# Fitting a nanobody to the helical surface of a DUF4911 protein

The site on this DUF4911 domain-containing protein, from a Deltaproteobacteria bacterium, posed a problem of mixed chemistry. Its helices presented aromatic and aliphatic side chains next to serines and acidic groups. A binder had to cover the nonpolar surface without stranding polar atoms that would otherwise be solvated by water.

Target sequence: MVVTRRVTDVVPIYLALPPREIAYVKFVFESYEGVAVVRTLDRHAAHLVVLVAPDFEADARAVVRSLAGEGACAETGPPAGFDGDWLGPED

Starting nanobody (VHH) sequence: EVQLVESGGGLVQPGGSLRLSCAASDYWFAINLIGWYRQAPGKGREFVAAINKNGGTEYADSVKGRFTISRDNSKNTVYLQMNSLRAEDTAVYYCAALAKLRILRFYWGQGTQVTVSS

The two are predicted to dock like this:
Amino acid sequence: MVVTRRVTDVVPIYLALPPREIAYVKFVFESYEGVAVVRTLDRHAAHLVVLVAPDFEADARAVVRSLAGEGACAETGPPAGFDGDWLGPED
Amino acid sequence: EVQLVESGGGLVQPGGSLRLSCAASDYWFAINLIGWYRQAPGKGREFVAAINKNGGTEYADSVKGRFTISRDNSKNTVYLQMNSLRAEDTAVYYCAALAKLRILRFYWGQGTQVTVSS
């Protein structure tokens, strides 16, 4: 069965992080396949969005807090000029 | 709580090899992801390598091709084989596991020193 993502079916968490941490952060969240997906919004500015199922939101935010406490990332709002298209090709 | 015990650190010459071990004494079944971080003096902790319960792996660019992470579920242990060691690999290496007992969080070991020096 192919799961279709929709705005109402996911919670976006926007992260800023050093470029060297992108692969790691993606690996962390994508290890929870089916409930979290990571998209790179701007590889050079190192901005990501983590798209999580609503039931996983609390866990996802706990992971974000742990990573942020180590300096690996910071939660942000959407990047300036971003139009909300998470489903397009990654940059 | 998840208890992680690292071993295998030591002093090695450039170009040498070491194998680090991280044993989880309890709650292995709850660990979704486990891996290694390192911290050199005056720097923050840096991701090195991780393996998830499905066998997927990820490496920092600085260690790709030289380090290999593996796991042995029968021993509740994760290994980091470090080859072609360089002076810049000198650091305290920490085992870290992402697990949910009540809440999803990272658990950390005490660290093991790796020193690469002539």
């Amino acid at each position: 069965m192919v799961v279709t993502r929709r705005v109402t079916d996911v919670v976006p968490i926007y992260l800023a992080l050093p470029p060297r941490e992108i692969a790691y952060v993606k690996f962390v969240f994508e290890s929870y396949e089916g409930v979290a997906v990571v998209r790179t919004l701007d590889r050079h500015a190192a901005h990501l969005v983590v798209l999580v199922a609503p039931d996983f939101e609390a866990d996802a935010r706990a992971v974000v807090r742990s990573l942020a406490g180590e300096g690996a990332c910071a939660e942000t709002g959407p990047p300036a000029g971003f139009d909300g298209d998470w489903l397009g090709p990654e940059d | 709580e998840v208890q992680l015990v690292e071993s295998g650190g030591g002093l090695v010459q450039p170009g040498g090899s070491l194998r680090l071990s991280c044993a989880a004494s309890d709650y292995w079944f709850a660990i979704n992801l486990i891996g290694w971080y390192r911290q050199a003096p005056g720097k923050g902790r840096e991701f090195v390598a991780a393996i998830n319960k499905n066998g997927g792996t990820e490496y920092a660019d600085s260690v790709k091709g030289r380090f290999t992470i593996s796991r042995d579920n029968s021993k509740n242990t994760v290994y980091l084989q470090m080859n072609s060691l360089r002076a810049e690999d000198t650091a305290v290496y920490y085992c870290a596991a992402l697990a949910k007992l009540r809440i999803l969080r990272f658990y950390w070991g005490q660290g093991t020193q790796v020193t690469v020096s002539s």

All structures and outcomes here were computational predictions, not experimental measurements. Residues are numbered sequentially along each chain, not by an antibody convention. Each variant was made from the best design so far, called the parent, and compared with it.

## 1. A50W

The A50W substitution in CDR2 was strongly disfavored by the calculation. The binder's small A50 had rested against the target's F27, whereas the tryptophan variant could not be placed reliably on the target. An indole probably needed more room than the space beside F27 offered. Alanine was retained.

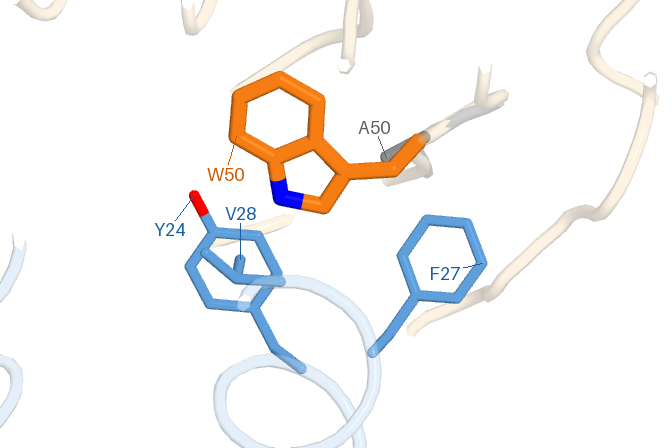
A50W laid onto the parent's pose near target Y24, F27 and V28, with the old side chain in gray, the new one in orange and target residues in blue. The close-ups each come from a single predicted structure, whose polar contacts are dashed; the discussion ignores those that don't recur across predictions.

## 2. L104V

With L104V in CDR3, the modelled interface improved. The binder's leucine had touched target Y32, F56, D59 and V63, and the shorter valine kept only D59 and V63. Lost contacts do not explain a gain, although a compact side chain may have let the loop settle more comfortably. This variant became the parent.

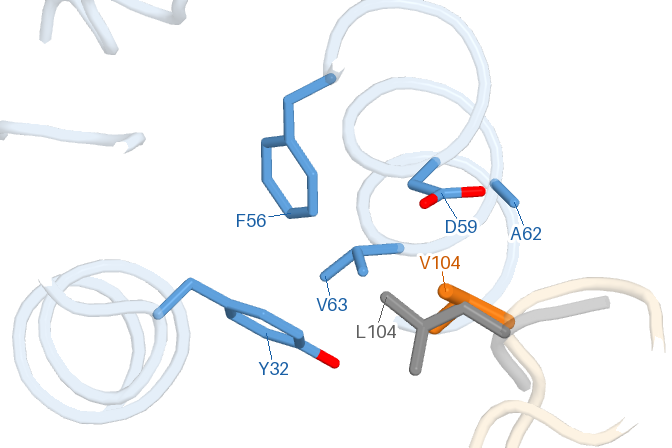
L104V with target Y32, F56, D59, A62 and V63.

## 3. K100N

K100N, also in CDR3, scored far below the parent. The binder's K100 had lain against target D59 and formed a salt bridge with it; with asparagine, no dependable binding arrangement emerged. Asparagine is shorter and uncharged, so the loss of that ion pair was a likely cause. Lysine stayed.

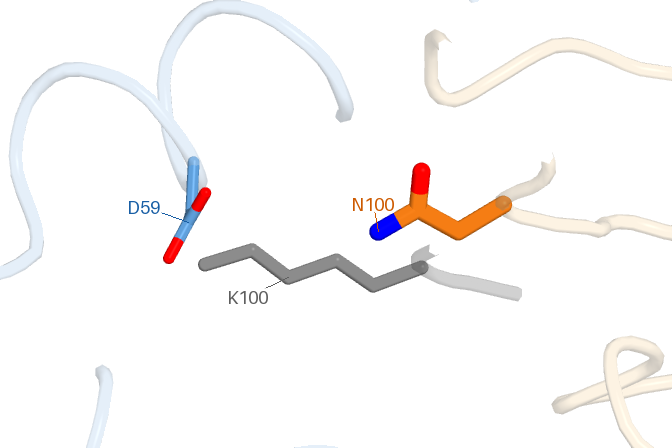
K100N with target D59.

## 4. F106W

The modelled interface deteriorated with F106W in CDR3. The binder's phenylalanine had covered target S66 and L67. Tryptophan stayed against S66 and hydrogen-bonded to it, but gave up L67. Elsewhere, binder V104 lost target V63, and binder W108 lost target E70. The larger ring apparently disturbed more packing than its hydrogen bond repaid, and it was not kept.

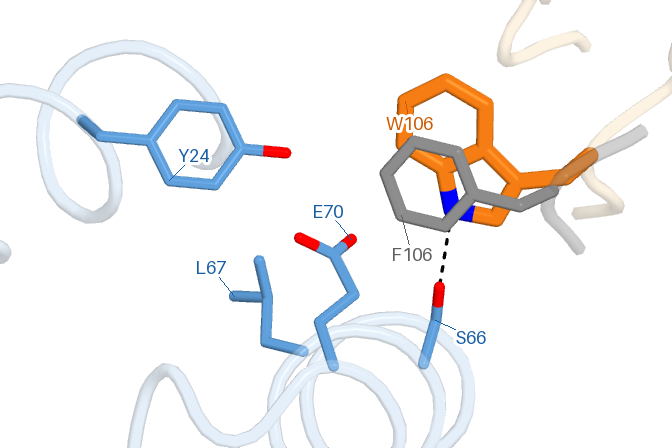
F106W with target Y24, S66, L67 and E70.

## 5. K100P

The K100P variant was predicted to bind much more weakly and was discarded. The binder's salt bridge to target D59 could no longer form, and the position of the nanobody became uncertain. Proline also restricts the backbone, but since asparagine had fared badly too, the missing long, cationic side chain was the simpler explanation.

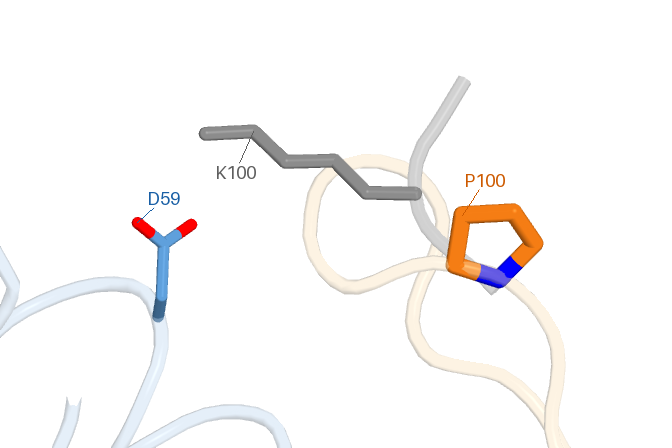
K100P with target D59.

## 6. L33K

L33K in CDR1 was expected to hurt badly. The binder's leucine had nestled against target F27 and V28, and the lysine variant yielded no trustworthy model of the complex. Those hydrocarbon side chains offer no counter-charge to an ammonium group, which would probably have been costly to strip of water there. Leucine remained.

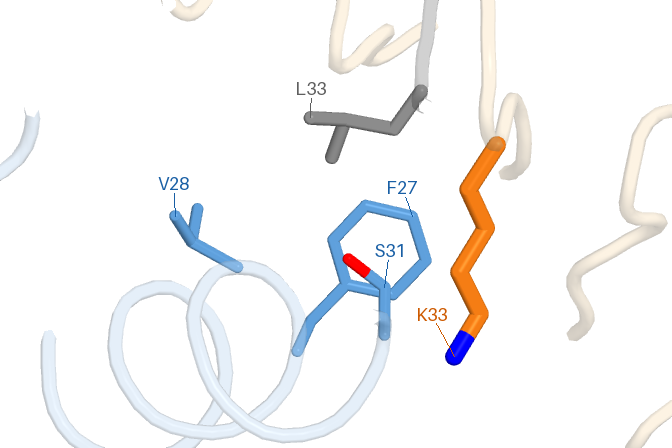
L33K with target F27, V28 and S31.

## 7. N32E

N32E in CDR1 scored about level with the parent. The binder's asparagine had touched target Y32, and glutamate reached target S31 as well. It gained no hydrogen bond or salt bridge, so exchanging one polar side chain for a longer, charged one seemed to offer little. The parent was unchanged.

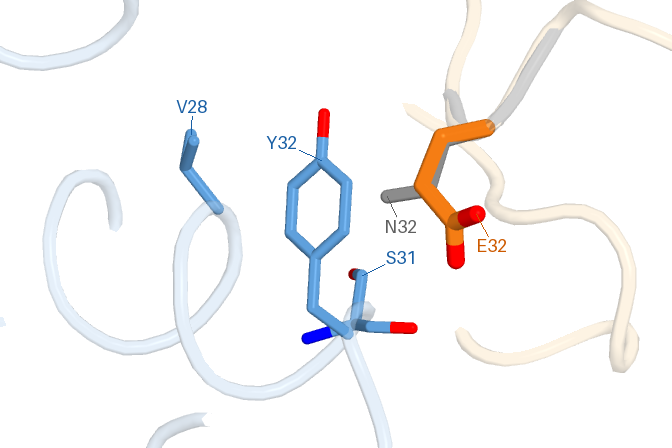
N32E with target V28, S31 and Y32.

## 8. L98M

The calculation disfavored L98M in CDR3. Methionine preserved the binder leucine's contacts with target Y32 and V63 and added target V28, so the contacts alone did not account for the decline. One possibility was that ordering a flexible, unbranched chain cost more than the added contact returned. The substitution was dropped.

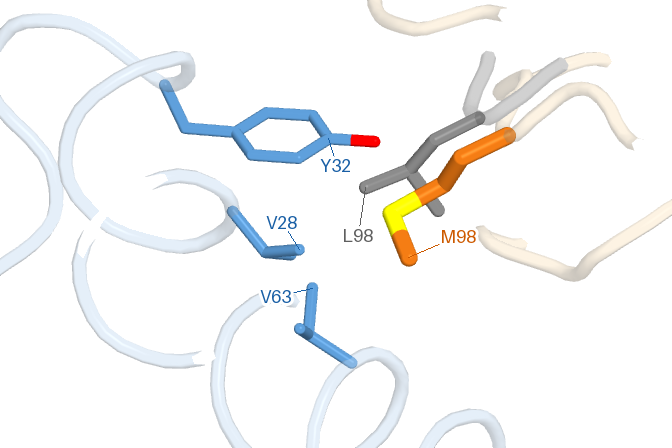
L98M with target V28, Y32 and V63.

## 9. N32F

N32F was predicted to bind more tightly. Like asparagine, the binder's new phenylalanine lay against target Y32, but it offered a broad nonpolar face to that aromatic ring, a plausible source of the gain.

The surrounding contacts shifted too. Binder L33 gained target S31, and binder V104 gained target Y32 while losing V63. Binder L98 lost target Y32, and binder F106 lost target L67. The benefit may therefore have included a resettling of the interface. The new parent carried L104V and N32F.

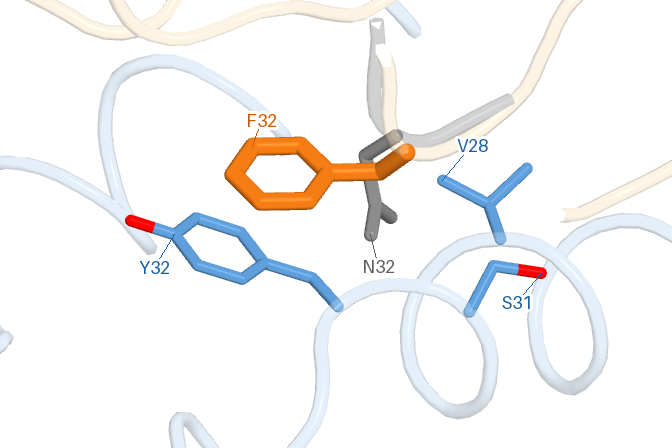
N32F with target V28, S31 and Y32.

## 10. K100P

In this new background, K100P again scored far below the parent. The binder's lysine had still been salt-bridged to target D59, and the proline variant again had no reliable placement. The aromatic ring added in CDR1 evidently could not make up for that loss, and K100 was kept.

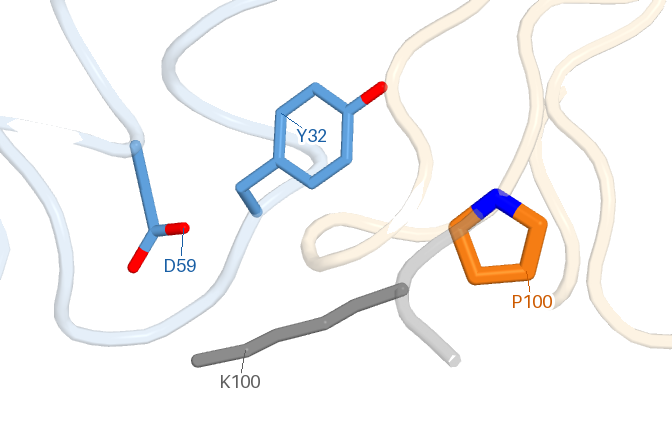
K100P with target Y32 and D59.

## 11. E58I

E58I in CDR2 left the modelled interface about as good as before. The binder's glutamate had leaned on target A23 and F27 without forming a salt bridge. Isoleucine kept those contacts and added target Y24. The position appeared to accept either charged or nonpolar chemistry, perhaps because it remained partly exposed to water. Glutamate stayed.

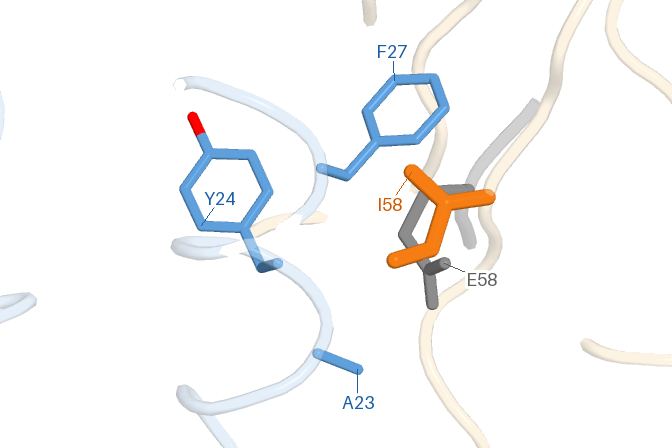
E58I with target A23, Y24 and F27.

## 12. N52K

The modelled interface deteriorated sharply with N52K in CDR2. The binder's asparagine had fitted against target F27 and S31 while hydrogen-bonding to the serine. With lysine, the calculation could not settle on a credible complex. A long, charged chain was probably a poor replacement for a short amide in that close fit, and asparagine was retained.

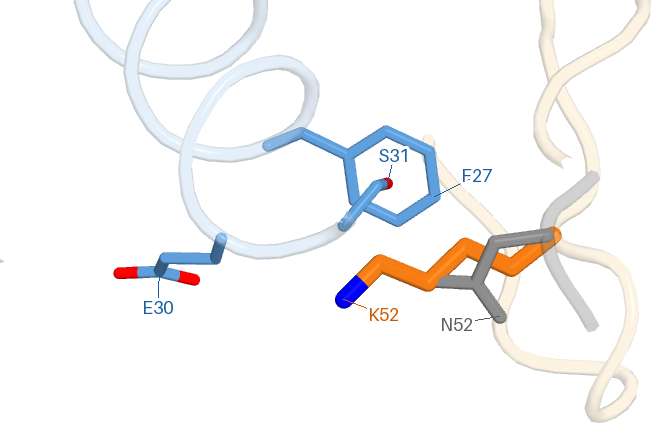
N52K with target F27, E30 and S31.

## 13. L98Y

L98Y was favored by the calculation. In this parent, the binder's L98 only grazed target V28 and V63. Tyrosine made fuller contact with both, extended to target S66, and formed hydrogen bonds to S66 and E70. Binder V104 also gained target A62.

Tyrosine seemed to suit a place where nonpolar and polar surfaces met, with a rigid ring for the target's valines and a hydroxyl for the polar groups beyond. Methionine, tried in an earlier parent, had offered neither feature. L98Y joined L104V and N32F in the new parent.

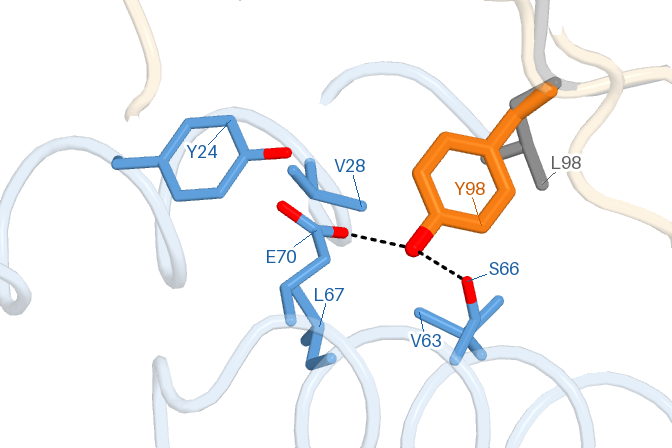
L98Y with target Y24, V28, V63, S66, L67 and E70.

## 14. G56A

The calculation was essentially indifferent to G56A in CDR2. The binder's glycine had only brushed target F27, and alanine's methyl group made firmer contact. There was apparently room for it, but so little added surface brought no clear benefit. The parent kept its glycine.

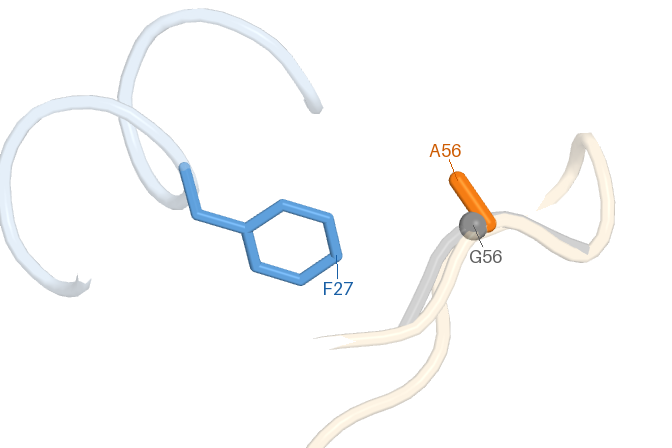
G56A with target F27.

## 15. A50G

A50G was expected neither to help nor to hurt. By now the binder's A50 made only marginal contact with target F27, as did the glycine that replaced it, while binder E58 lost target A23. Taken with the tryptophan result, this suggested that smallness mattered more here than the methyl group itself. Alanine remained.

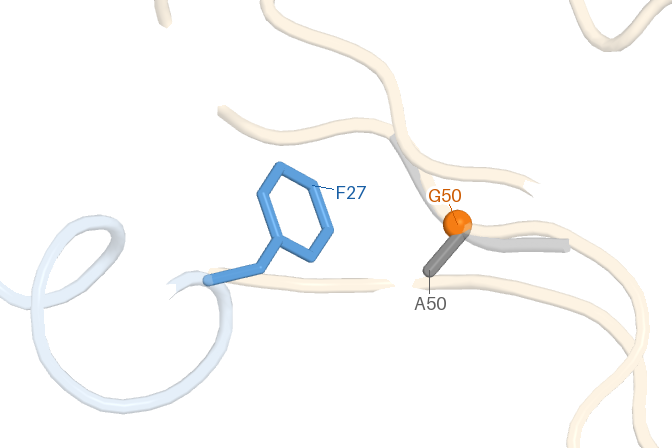
A50G with target F27.

## 16. N54S

N54S in CDR2 scored much the same as the parent and was not adopted. The binder's asparagine had hydrogen-bonded to target E33, which the shorter serine scarcely reached. That bond seemed to contribute little, as is common when water can satisfy both partners about equally well.

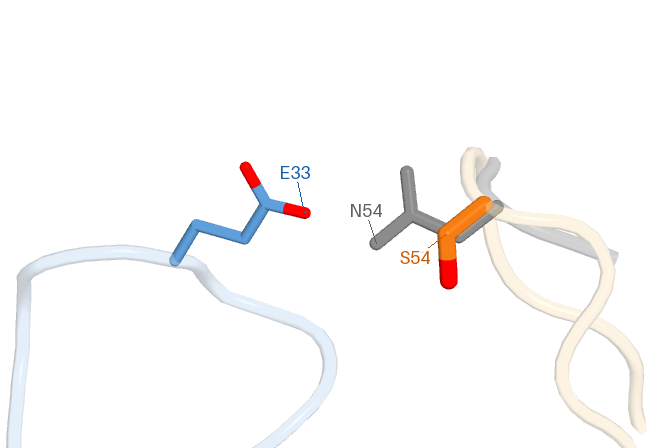
N54S with target E33.

## 17. F32L

F32L in CDR1 was predicted to bind far more weakly. The binder's phenylalanine had covered target S31 and Y32, whereas leucine touched only Y32. Binder V104 gained a backbone hydrogen bond to target D59 but lost A62, and binder N54 lost its hydrogen bond to target E33.

Hydrophobicity alone was apparently not enough at this position. Together with the asparagine and glutamate results, this pointed to the size and flat shape of the aromatic ring. Phenylalanine was kept.

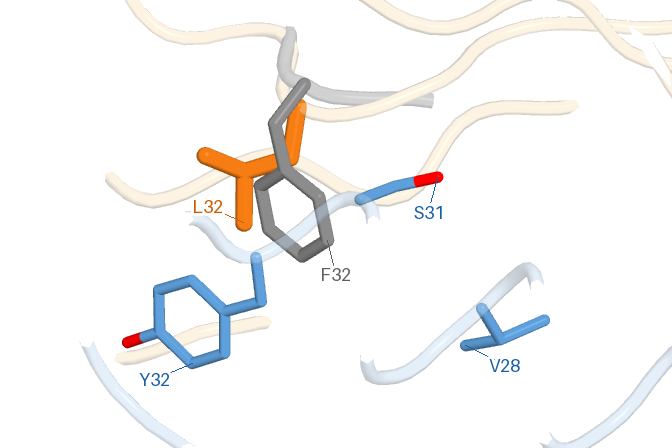
F32L with target V28, S31 and Y32.

## The final design

The best design was variant 13, which combined L104V, N32F and L98Y. It scored far above the starting nanobody, although its predicted interface was only moderately confident and actual binding remained unknown.

Final sequence: EVQLVESGGGLVQPGGSLRLSCAASDYWFAIFLIGWYRQAPGKGREFVAAINKNGGTEYADSVKGRFTISRDNSKNTVYLQMNSLRAEDTAVYYCAAYAKLRIVRFYWGQGTQVTVSS

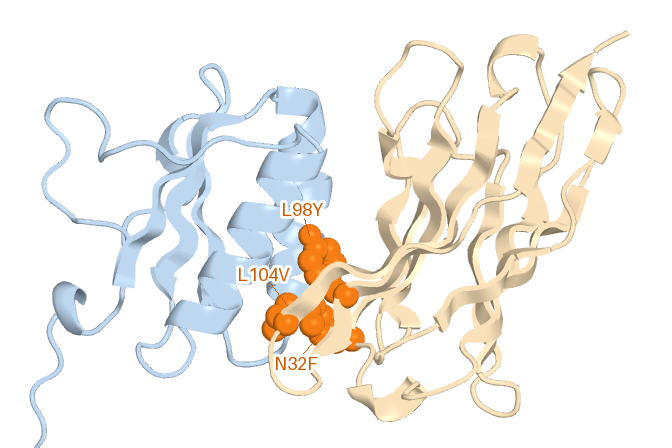
The whole final complex, with the target in pale blue, the binder in pale orange and the side chains that differ from the start as orange spheres.

## What this target wants from a binder

The predictions favored aromatic rings at binder positions 32 and 98: phenylalanine against target S31 and Y32, and tyrosine spanning target V28 and V63 while hydrogen-bonding to S66 and E70. They also favored keeping binder L33 on the nonpolar patch at target F27 and V28, the short amide of binder N52 at target S31, and the positive charge of binder K100 at target D59.

Elsewhere in the binder, the calculation preferred modest size: alanine or glycine at 50, valine over leucine at 104, and phenylalanine over tryptophan at 106. The binder's framework residues Y37 and F47 met target Y24 but were never varied, so their importance was untested. Binder positions 54, 56 and 58 tolerated the substitutions tried without gaining from them.

The changes most strongly disfavored in the binder were tryptophan at 50, lysine at 33 or 52, loss of the lysine at 100, and leucine in place of the ring at 32. Extra contacts alone did not ensure a better prediction; the shape and chemistry of each side chain apparently had to match the patch of target it faced.